# Reading the interface of a minibinder for a BON domain protein

The starting design is a 77-residue minibinder that lays its second and third helices against a BON domain-containing protein from Burkholderiales.

Target sequence: MSFRTCRFPRLRTLIAAALAGVFTISAKAEGAVLQNWFDDPFLQVSSDMPGCPQPRGPYMTEAERTSEAHSRIERGTSCWLAGACAEPNSYRYDASIAQAVGRQADKEVFNGSSIWLTVQRRFIRAEGCVTDRRQAQAIERWLGGIADVERVIVEVMQGTRDRPPYRTMEAPK

Starting design: MSAEEFIKSIDPNDPSNKEIVEKLIEQAMKRLKKLIDEGDDEETAKLMAEIRKLIYMLWKLYYEIQKNDKKKKLKKQ

Here is the predicted structure of the unmutated complex.
Amino acid sequence: MSFRTCRFPRLRTLIAAALAGVFTISAKAEGAVLQNWFDDPFLQVSSDMPGCPQPRGPYMTEAERTSEAHSRIERGTSCWLAGACAEPNSYRYDASIAQAVGRQADKEVFNGSSIWLTVQRRFIRAEGCVTDRRQAQAIERWLGGIADVERVIVEVMQGTRDRPPYRTMEAPK
Amino acid sequence: MSAEEFIKSIDPNDPSNKEIVEKLIEQAMKRLKKLIDEGDDEETAKLMAEIRKLIYMLWKLYYEIQKNDKKKKLKKQ
Repeated sequence: MSFRTCRFPRLRTLIAAALAGVFTISAKAEGAVLQNWFDDPFLQVSSDMPGCPQPRGPYMTEAERTSEAHSRIERGTSCWLAGACAEPNSYRYDASIAQAVGRQADKEVFNGSSIWLTVQRRFIRAEGCVTDRRQAQAIERWLGGIADVERVIVEVMQGTRDRPPYRTMEAPK
Repeated sequence: MSAEEFIKSIDPNDPSNKEIVEKLIEQAMKRLKKLIDEGDDEETAKLMAEIRKLIYMLWKLYYEIQKNDKKKKLKKQ
């Protein structure tokens, strides 16, 4: 984790010029800014509950990106190493999975919900708000039938009044 | 120059190197696959471990190039 601060003397020199860096101020945008650093697909498939808070999905700070990059290499190659994938980087399936979801999205399955999907290494994470538990189960089944999907993780709440079971873009401060 | 030294010489601030690194990853993965298919004697296992290390270094470089490119684009906005 700390190899960023210890391995790069030039970074330490940059930080040590922090008298300039009162300018940690000028670096503020990079440290506080949420970005989809890895370009993982993130899409909203339904928006029928306007009070449903938007998940962070694949958006993260640069510090979080640095930590995630480390583990991403191992997660991205595991399917190929196990002989279960033809593609050596399992994240490369995600664009096709997202396209299939966008083309095939069944209005009946998602009707009345507000659902966002993140696709990462053949997993689909569904986050948002549903009308009831039966709908959550239907969404899970429907997503599991999409080609190349290995696993579906559903983290939703019924209605919009509870604390969401997922991190939000507007997390309470 | 060793493969490791070559990889370290690739400039992570040049976004055009992302495609080059990706091609190198594909070549290394194909070589690893061939070694797996040839069997698992001790000499082959040693070479496979070396190639796995190079693949890890190449992916690390790939994500560093991606990060640097996004930071550049953010500053232009």

On binder helix 2, E22 forms a salt bridge with target R92, while M29, L32 and K33 gather around target W80. On helix 3, Y56, W59 and Y63 meet target I73, and K67, K70 and K71 lie against the target loop carrying W37.

Every structure and outcome here is a computed prediction, with no assay behind it. Each mutant is made from, and compared with, the best design so far, called the template. Mutated positions always belong to the binder.

## The middle of helix 3 and its helix 2 neighbours

Q: What follows from E to D at position 22, W to Q at position 59 and Y to F at position 63?

A: The mutant is predicted to be strongly deleterious, with no reliable placement on the target. It shortens the acid that reaches target R92, removes the ring lying against target I73 and N89, and deletes a hydroxyl near target R72. Any of these could contribute.

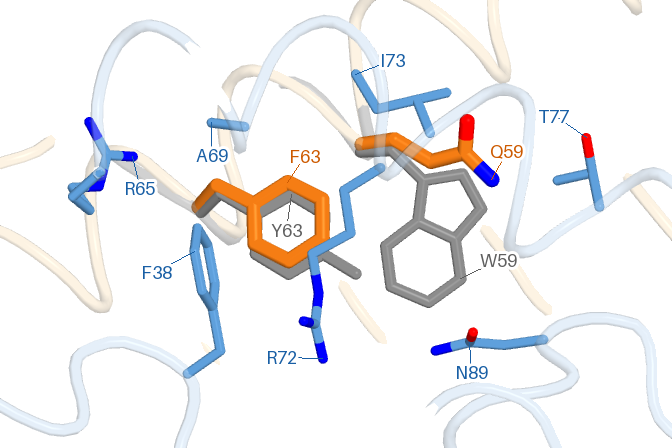
Y to F at position 63 and W to Q at position 59, overlaid on the template pose, with old side chains gray, new ones orange and target residues, including F38, R72, I73 and N89, blue. Here and below, any dashes link polar atoms that lie close in one sampled model; the text goes by what most predictions agree on, which may be fewer bonds.

Q: How does Y to I at position 63 fare alone?

A: It comes out far behind in the prediction. The tyrosine touches target F38, R72 and I73 and hydrogen bonds to R72, whereas the mutant has no convincing pose. Hydrophobic character alone seems insufficient here.

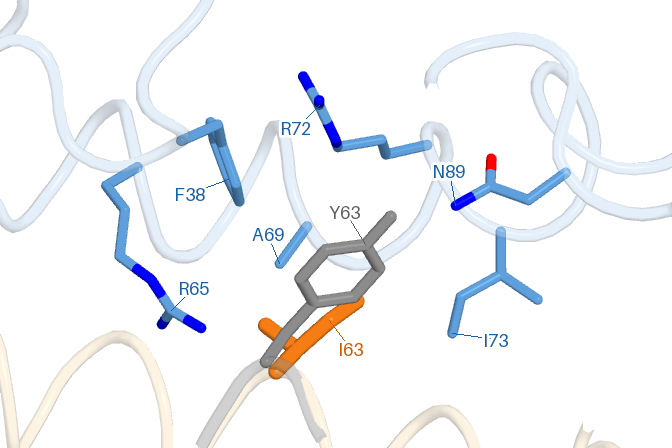
Y to I at position 63, overlaid on the template pose beside target F38, R72 and I73.

Q: What does L to Y at position 32 do?

A: It is predicted to be neutral, so the template stays. Tyrosine rests against target W80, as leucine does. The binder shifts, its Q66 gaining a hydrogen bond to target D39 while its K33 leaves W80, changes that may cancel.

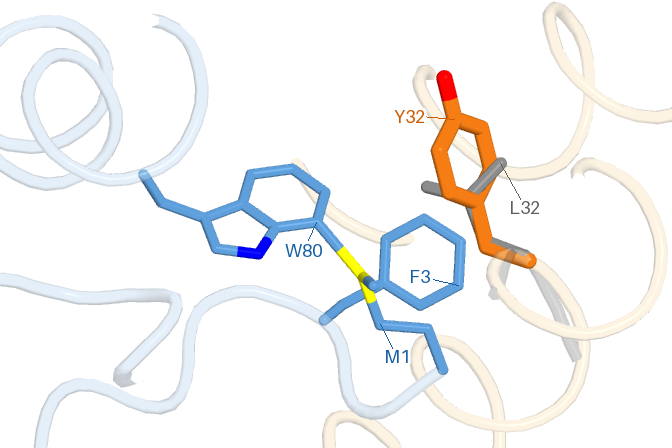
L to Y at position 32 near target M1, F3 and W80, with the old binder overlaid on the new pose.

Q: And Y to R at position 63?

A: This mutant is predicted to bind much more weakly, and its placement is uncertain. Arginine puts a positive charge where the ring meets target R72, so repulsion may compound the lost packing.

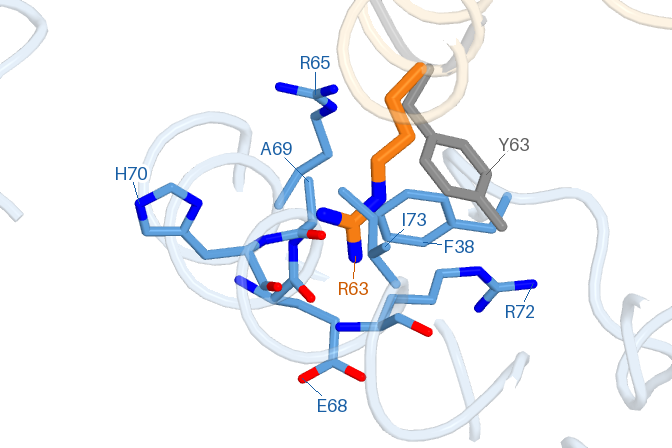
Y to R at position 63, overlaid on the template pose near target F38, R65 and R72.

Q: What is the effect of E to N at position 22?

A: It is predicted to be highly deleterious. Glutamate pairs with target R92, but uncharged asparagine cannot form a salt bridge, and no dependable pose emerges. This single mutation suggests that the negative charge matters.

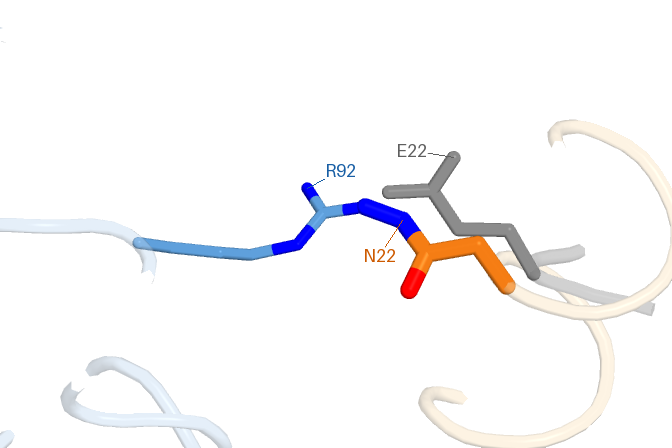
E to N at position 22 beside target R92.

Q: What about Y to F at position 63, K to Y at position 67 and K to S at position 70?

A: The combination falls far behind in the prediction, leaving no trustworthy contacts to inspect. The hydrogen bond from position 63 to target R72, both lysines' packing against target W37 and the salt bridge from position 70 to target D39 are all at stake.

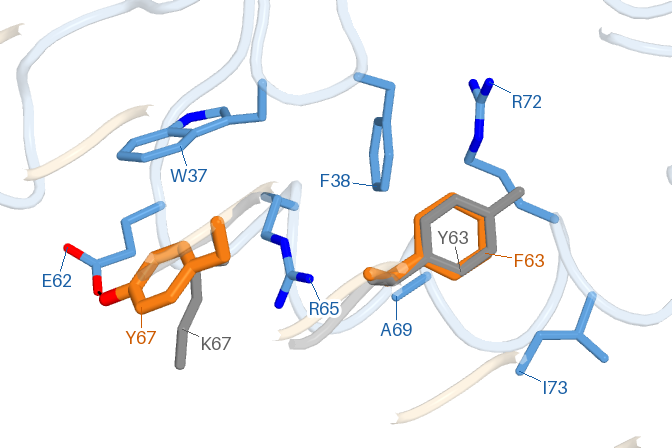
Y to F at position 63 and K to Y at position 67, with target W37, F38, R65 and R72.

Q: How do E to N at position 22, Y to T at position 63 and K to Q at position 71 act together?

A: Predicted binding is much weaker, without a settled pose. The mutant gives up an aromatic ring and the charges that pair with target R92 and E62. The asparagine is damaging alone, so little can be learned about the other two.

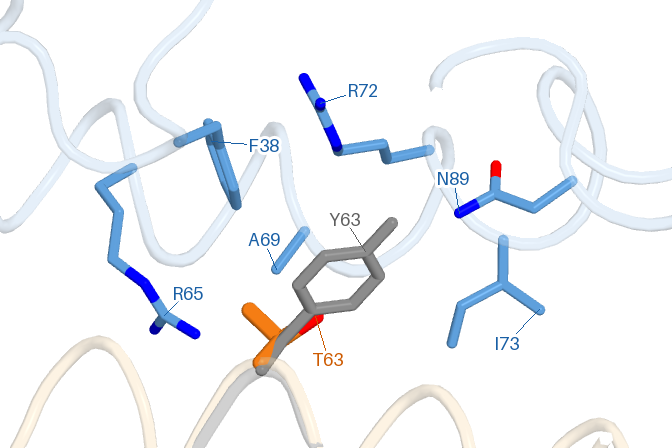
Y to T at position 63, overlaid on the template pose near target F38, R72 and I73.

Q: What happens with Y to D at position 63?

A: It is predicted to be severely deleterious, and the binder cannot be placed with confidence. An acid might look suited to target R72, but aspartate probably cannot replace a ring that also spans target F38 and I73.

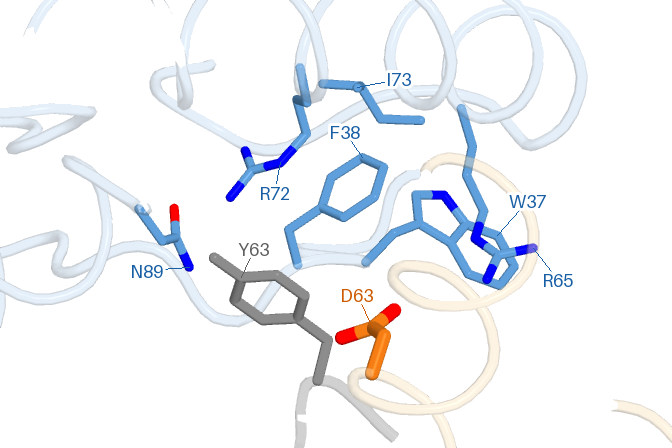
Y to D at position 63 among target F38, R65, R72 and I73.

## The W37 loop and the surrounding interface

Q: Does K to H at position 70 change anything?

A: The prediction is about level, and the template is retained. Lysine's salt bridge to target D39 and contact with N36 give way to a hydrogen bond and packing with target Q35, while W37 contact persists. Binder W59 gains target T77, but binder Y63 loses its hydrogen bond to R72 and binder K71 its packing against E62. The exchange appears even.

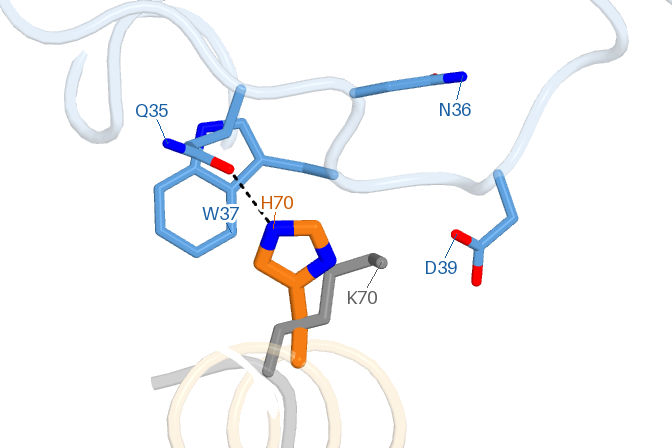
K to H at position 70 with target Q35, N36, W37 and D39.

Q: What comes of L to V at position 32, Y to V at position 63 and K to Y at position 71?

A: The mutant trails far behind in the prediction and finds no clear pose. Losing Y63 may be explanation enough, although the smaller side chain at target W80 and the missing partner for target E62 could add to it.

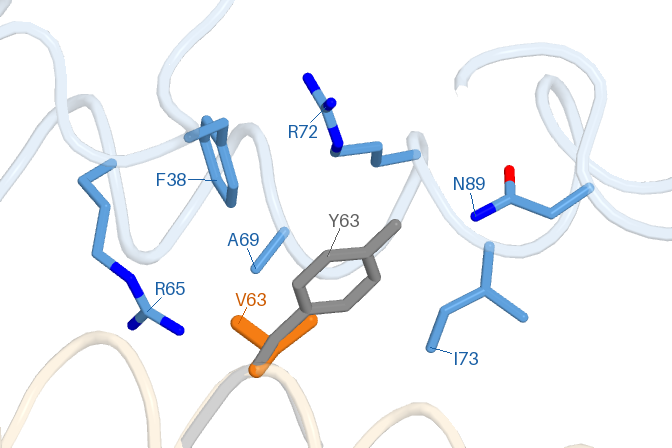
Y to V at position 63, overlaid on the template pose beside target F38, R72 and I73.

Q: What about E to D at position 22, E to D at position 26 and K to F at position 67?

A: This mutant is predicted to bind more tightly and becomes the template. Binder D22 keeps the salt bridge to target R92, though not the packing, and D26 adds another from a previously unengaged position. Binder F67 keeps contact with target W37 and R65, adds E62, and removes a positive charge beside R65. Binder L74 also reaches W37. Better charge matching is a plausible reason, but no mutation can be credited individually.

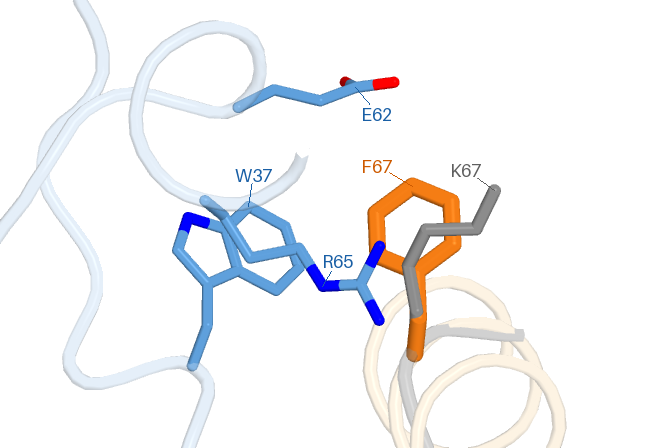
K to F at position 67 with target W37, E62 and R65.

Q: How does K to E at position 60 fare?

A: It is predicted to be neutral and is not kept. Lysine only grazes target I73, and glutamate makes no lasting contact. Elsewhere, binder M29 gains target L81 while binder Y63 loses I73.

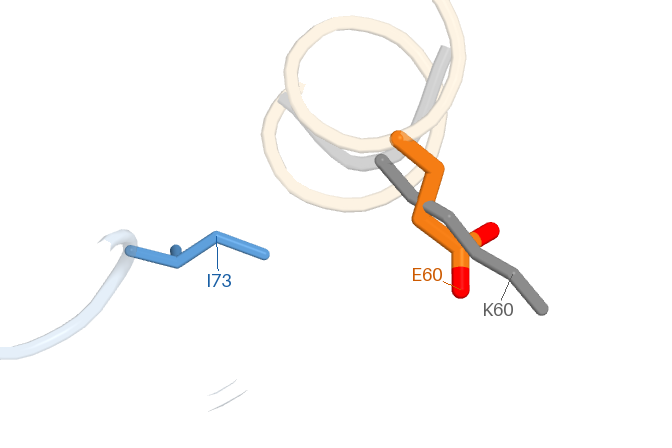
K to E at position 60 near target I73.

Q: What follows from D to E at position 26, Y to F at position 63 and L to W at position 74?

A: Much weaker binding is predicted, with no credible pose. The mutations alter a partner of target R92, remove the hydroxyl near target R72 and add bulk beside target Q35 and W37. Every mutant containing F63 fares badly, which suggests the hydroxyl matters, but other mutations always accompany it.

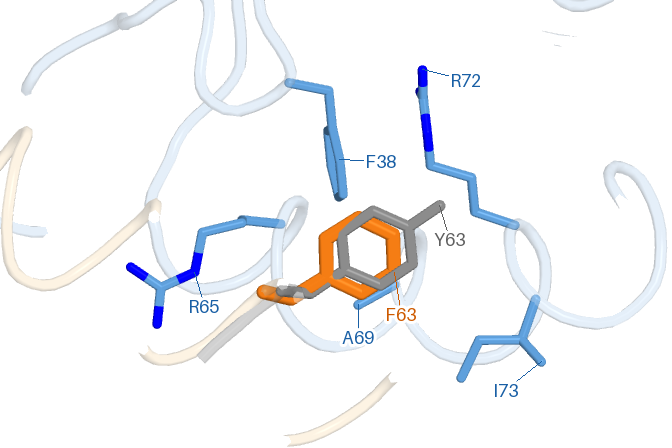
Y to F at position 63 with target F38, R65, R72 and I73.

Q: And Y to N at position 63?

A: It comes out behind in the prediction. The backbone hydrogen bond to target R65 survives, but the packing against target F38, R72 and I73 disappears, along with the hydrogen bond to R72. Asparagine is probably too small to fill this site.

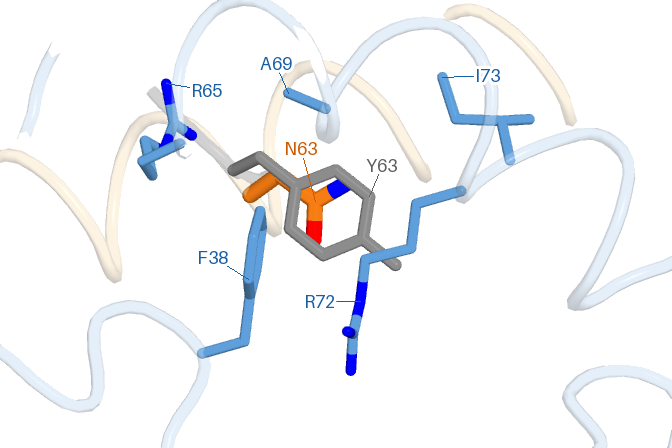
Y to N at position 63 with target F38, R65, R72 and I73.

Q: What does K to H at position 70 do on the present template?

A: Here it is predicted to be beneficial, and it is carried forward. Lysine offers contact with target W37 and a salt bridge to D39. Histidine packs against both and hydrogen bonds to target D39 and the N36 backbone. The same mutation is neutral on the starting design, so nearby binder F67 may influence how the ring sits.

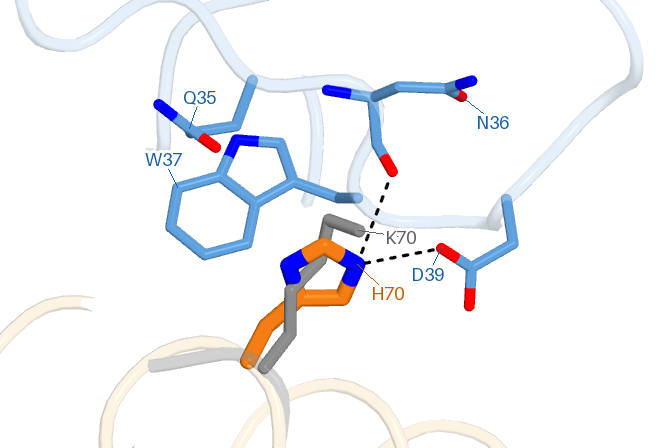
K to H at position 70 near target N36, W37 and D39, with the old binder overlaid on the new pose.

## The target helix from I73 to L81

Q: How does L to Y at position 32 fare now?

A: It comes out ahead in the prediction and joins the template. Leucine by now only brushes target L81, whereas tyrosine, in a shifted pose, lies against both W80 and L81. On the starting design leucine already reaches W80, which may explain why the larger ring adds nothing there.

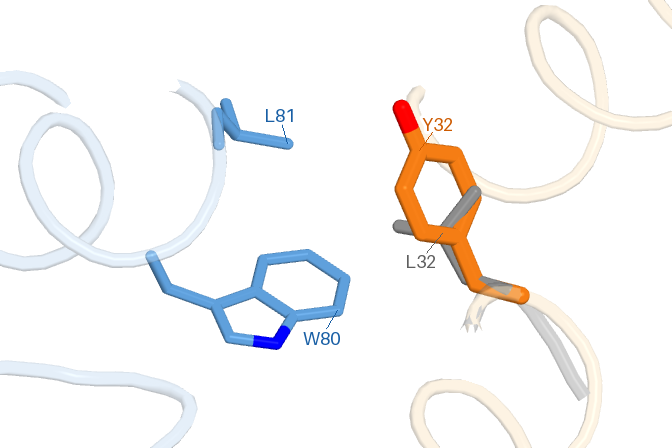
L to Y at position 32 beside target W80 and L81, with the old binder overlaid on the new pose.

Q: And K to E at position 60 on this template?

A: It is predicted to be deleterious, so lysine stays. The pose moves, and glutamate settles against target I73, which lysine hardly reaches. These contacts do not explain the loss.

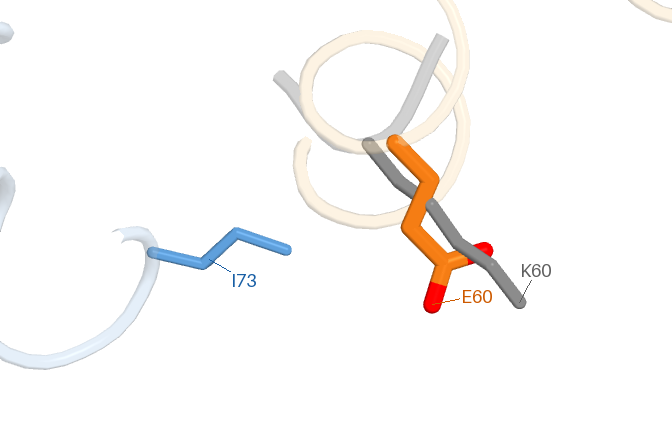
K to E at position 60 beside target I73.

Q: What is the effect of M to A at position 29?

A: The mutant is predicted to bind more tightly and becomes the template. Alanine keeps methionine's contacts with target W80 and P88. As the pose shifts, binder I25 reaches P88 and binder H70 gains a hydrogen bond to the backbone of target W37. The smaller side chain may let helix 2 sit closer.

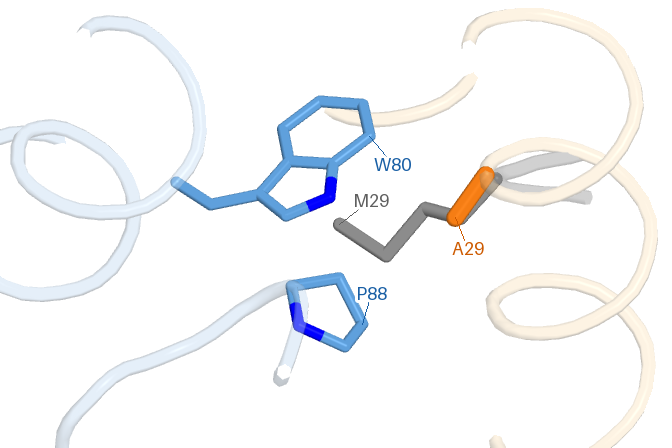
M to A at position 29 with target W80 and P88.

## The whole interface

This last template is the best design, far ahead of the start in the prediction and with a confidently modelled interface. It carries D22, D26, A29, Y32, F67 and H70.

Final design: MSAEEFIKSIDPNDPSNKEIVDKLIDQAAKRYKKLIDEGDDEETAKLMAEIRKLIYMLWKLYYEIQFNDHKKKLKKQ

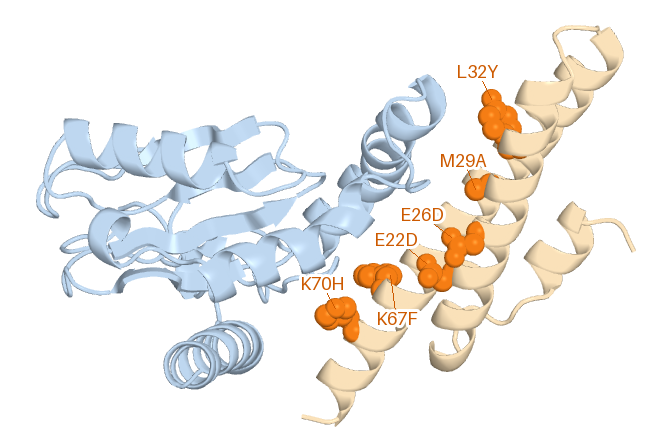
The final complex, with the target pale blue, the binder pale orange and side chains that differ from the start as orange spheres.

At the centre, the predictions favor tyrosine at position 63, packed against target F38, R72 and I73 and hydrogen bonded to R72 and N89. Binder Y56 and W59 extend this aromatic surface over I73, though neither is varied alone.

On helix 2, they favor acids at positions 22 and 26 facing target R92, a small residue at 29 against target W80 and P88, and tyrosine at 32 on W80. Along the target's W37 loop, they favor phenylalanine at 67 and a hydrogen-bonding histidine at 70, supported by binder Q66, K71 and L74. The evidence for D22, D26 and F67 is shared, and Y32 and H70 help only on templates that already contain those three.

The predictions argue against replacing Y63, removing the charge at position 22 or placing glutamate at position 60.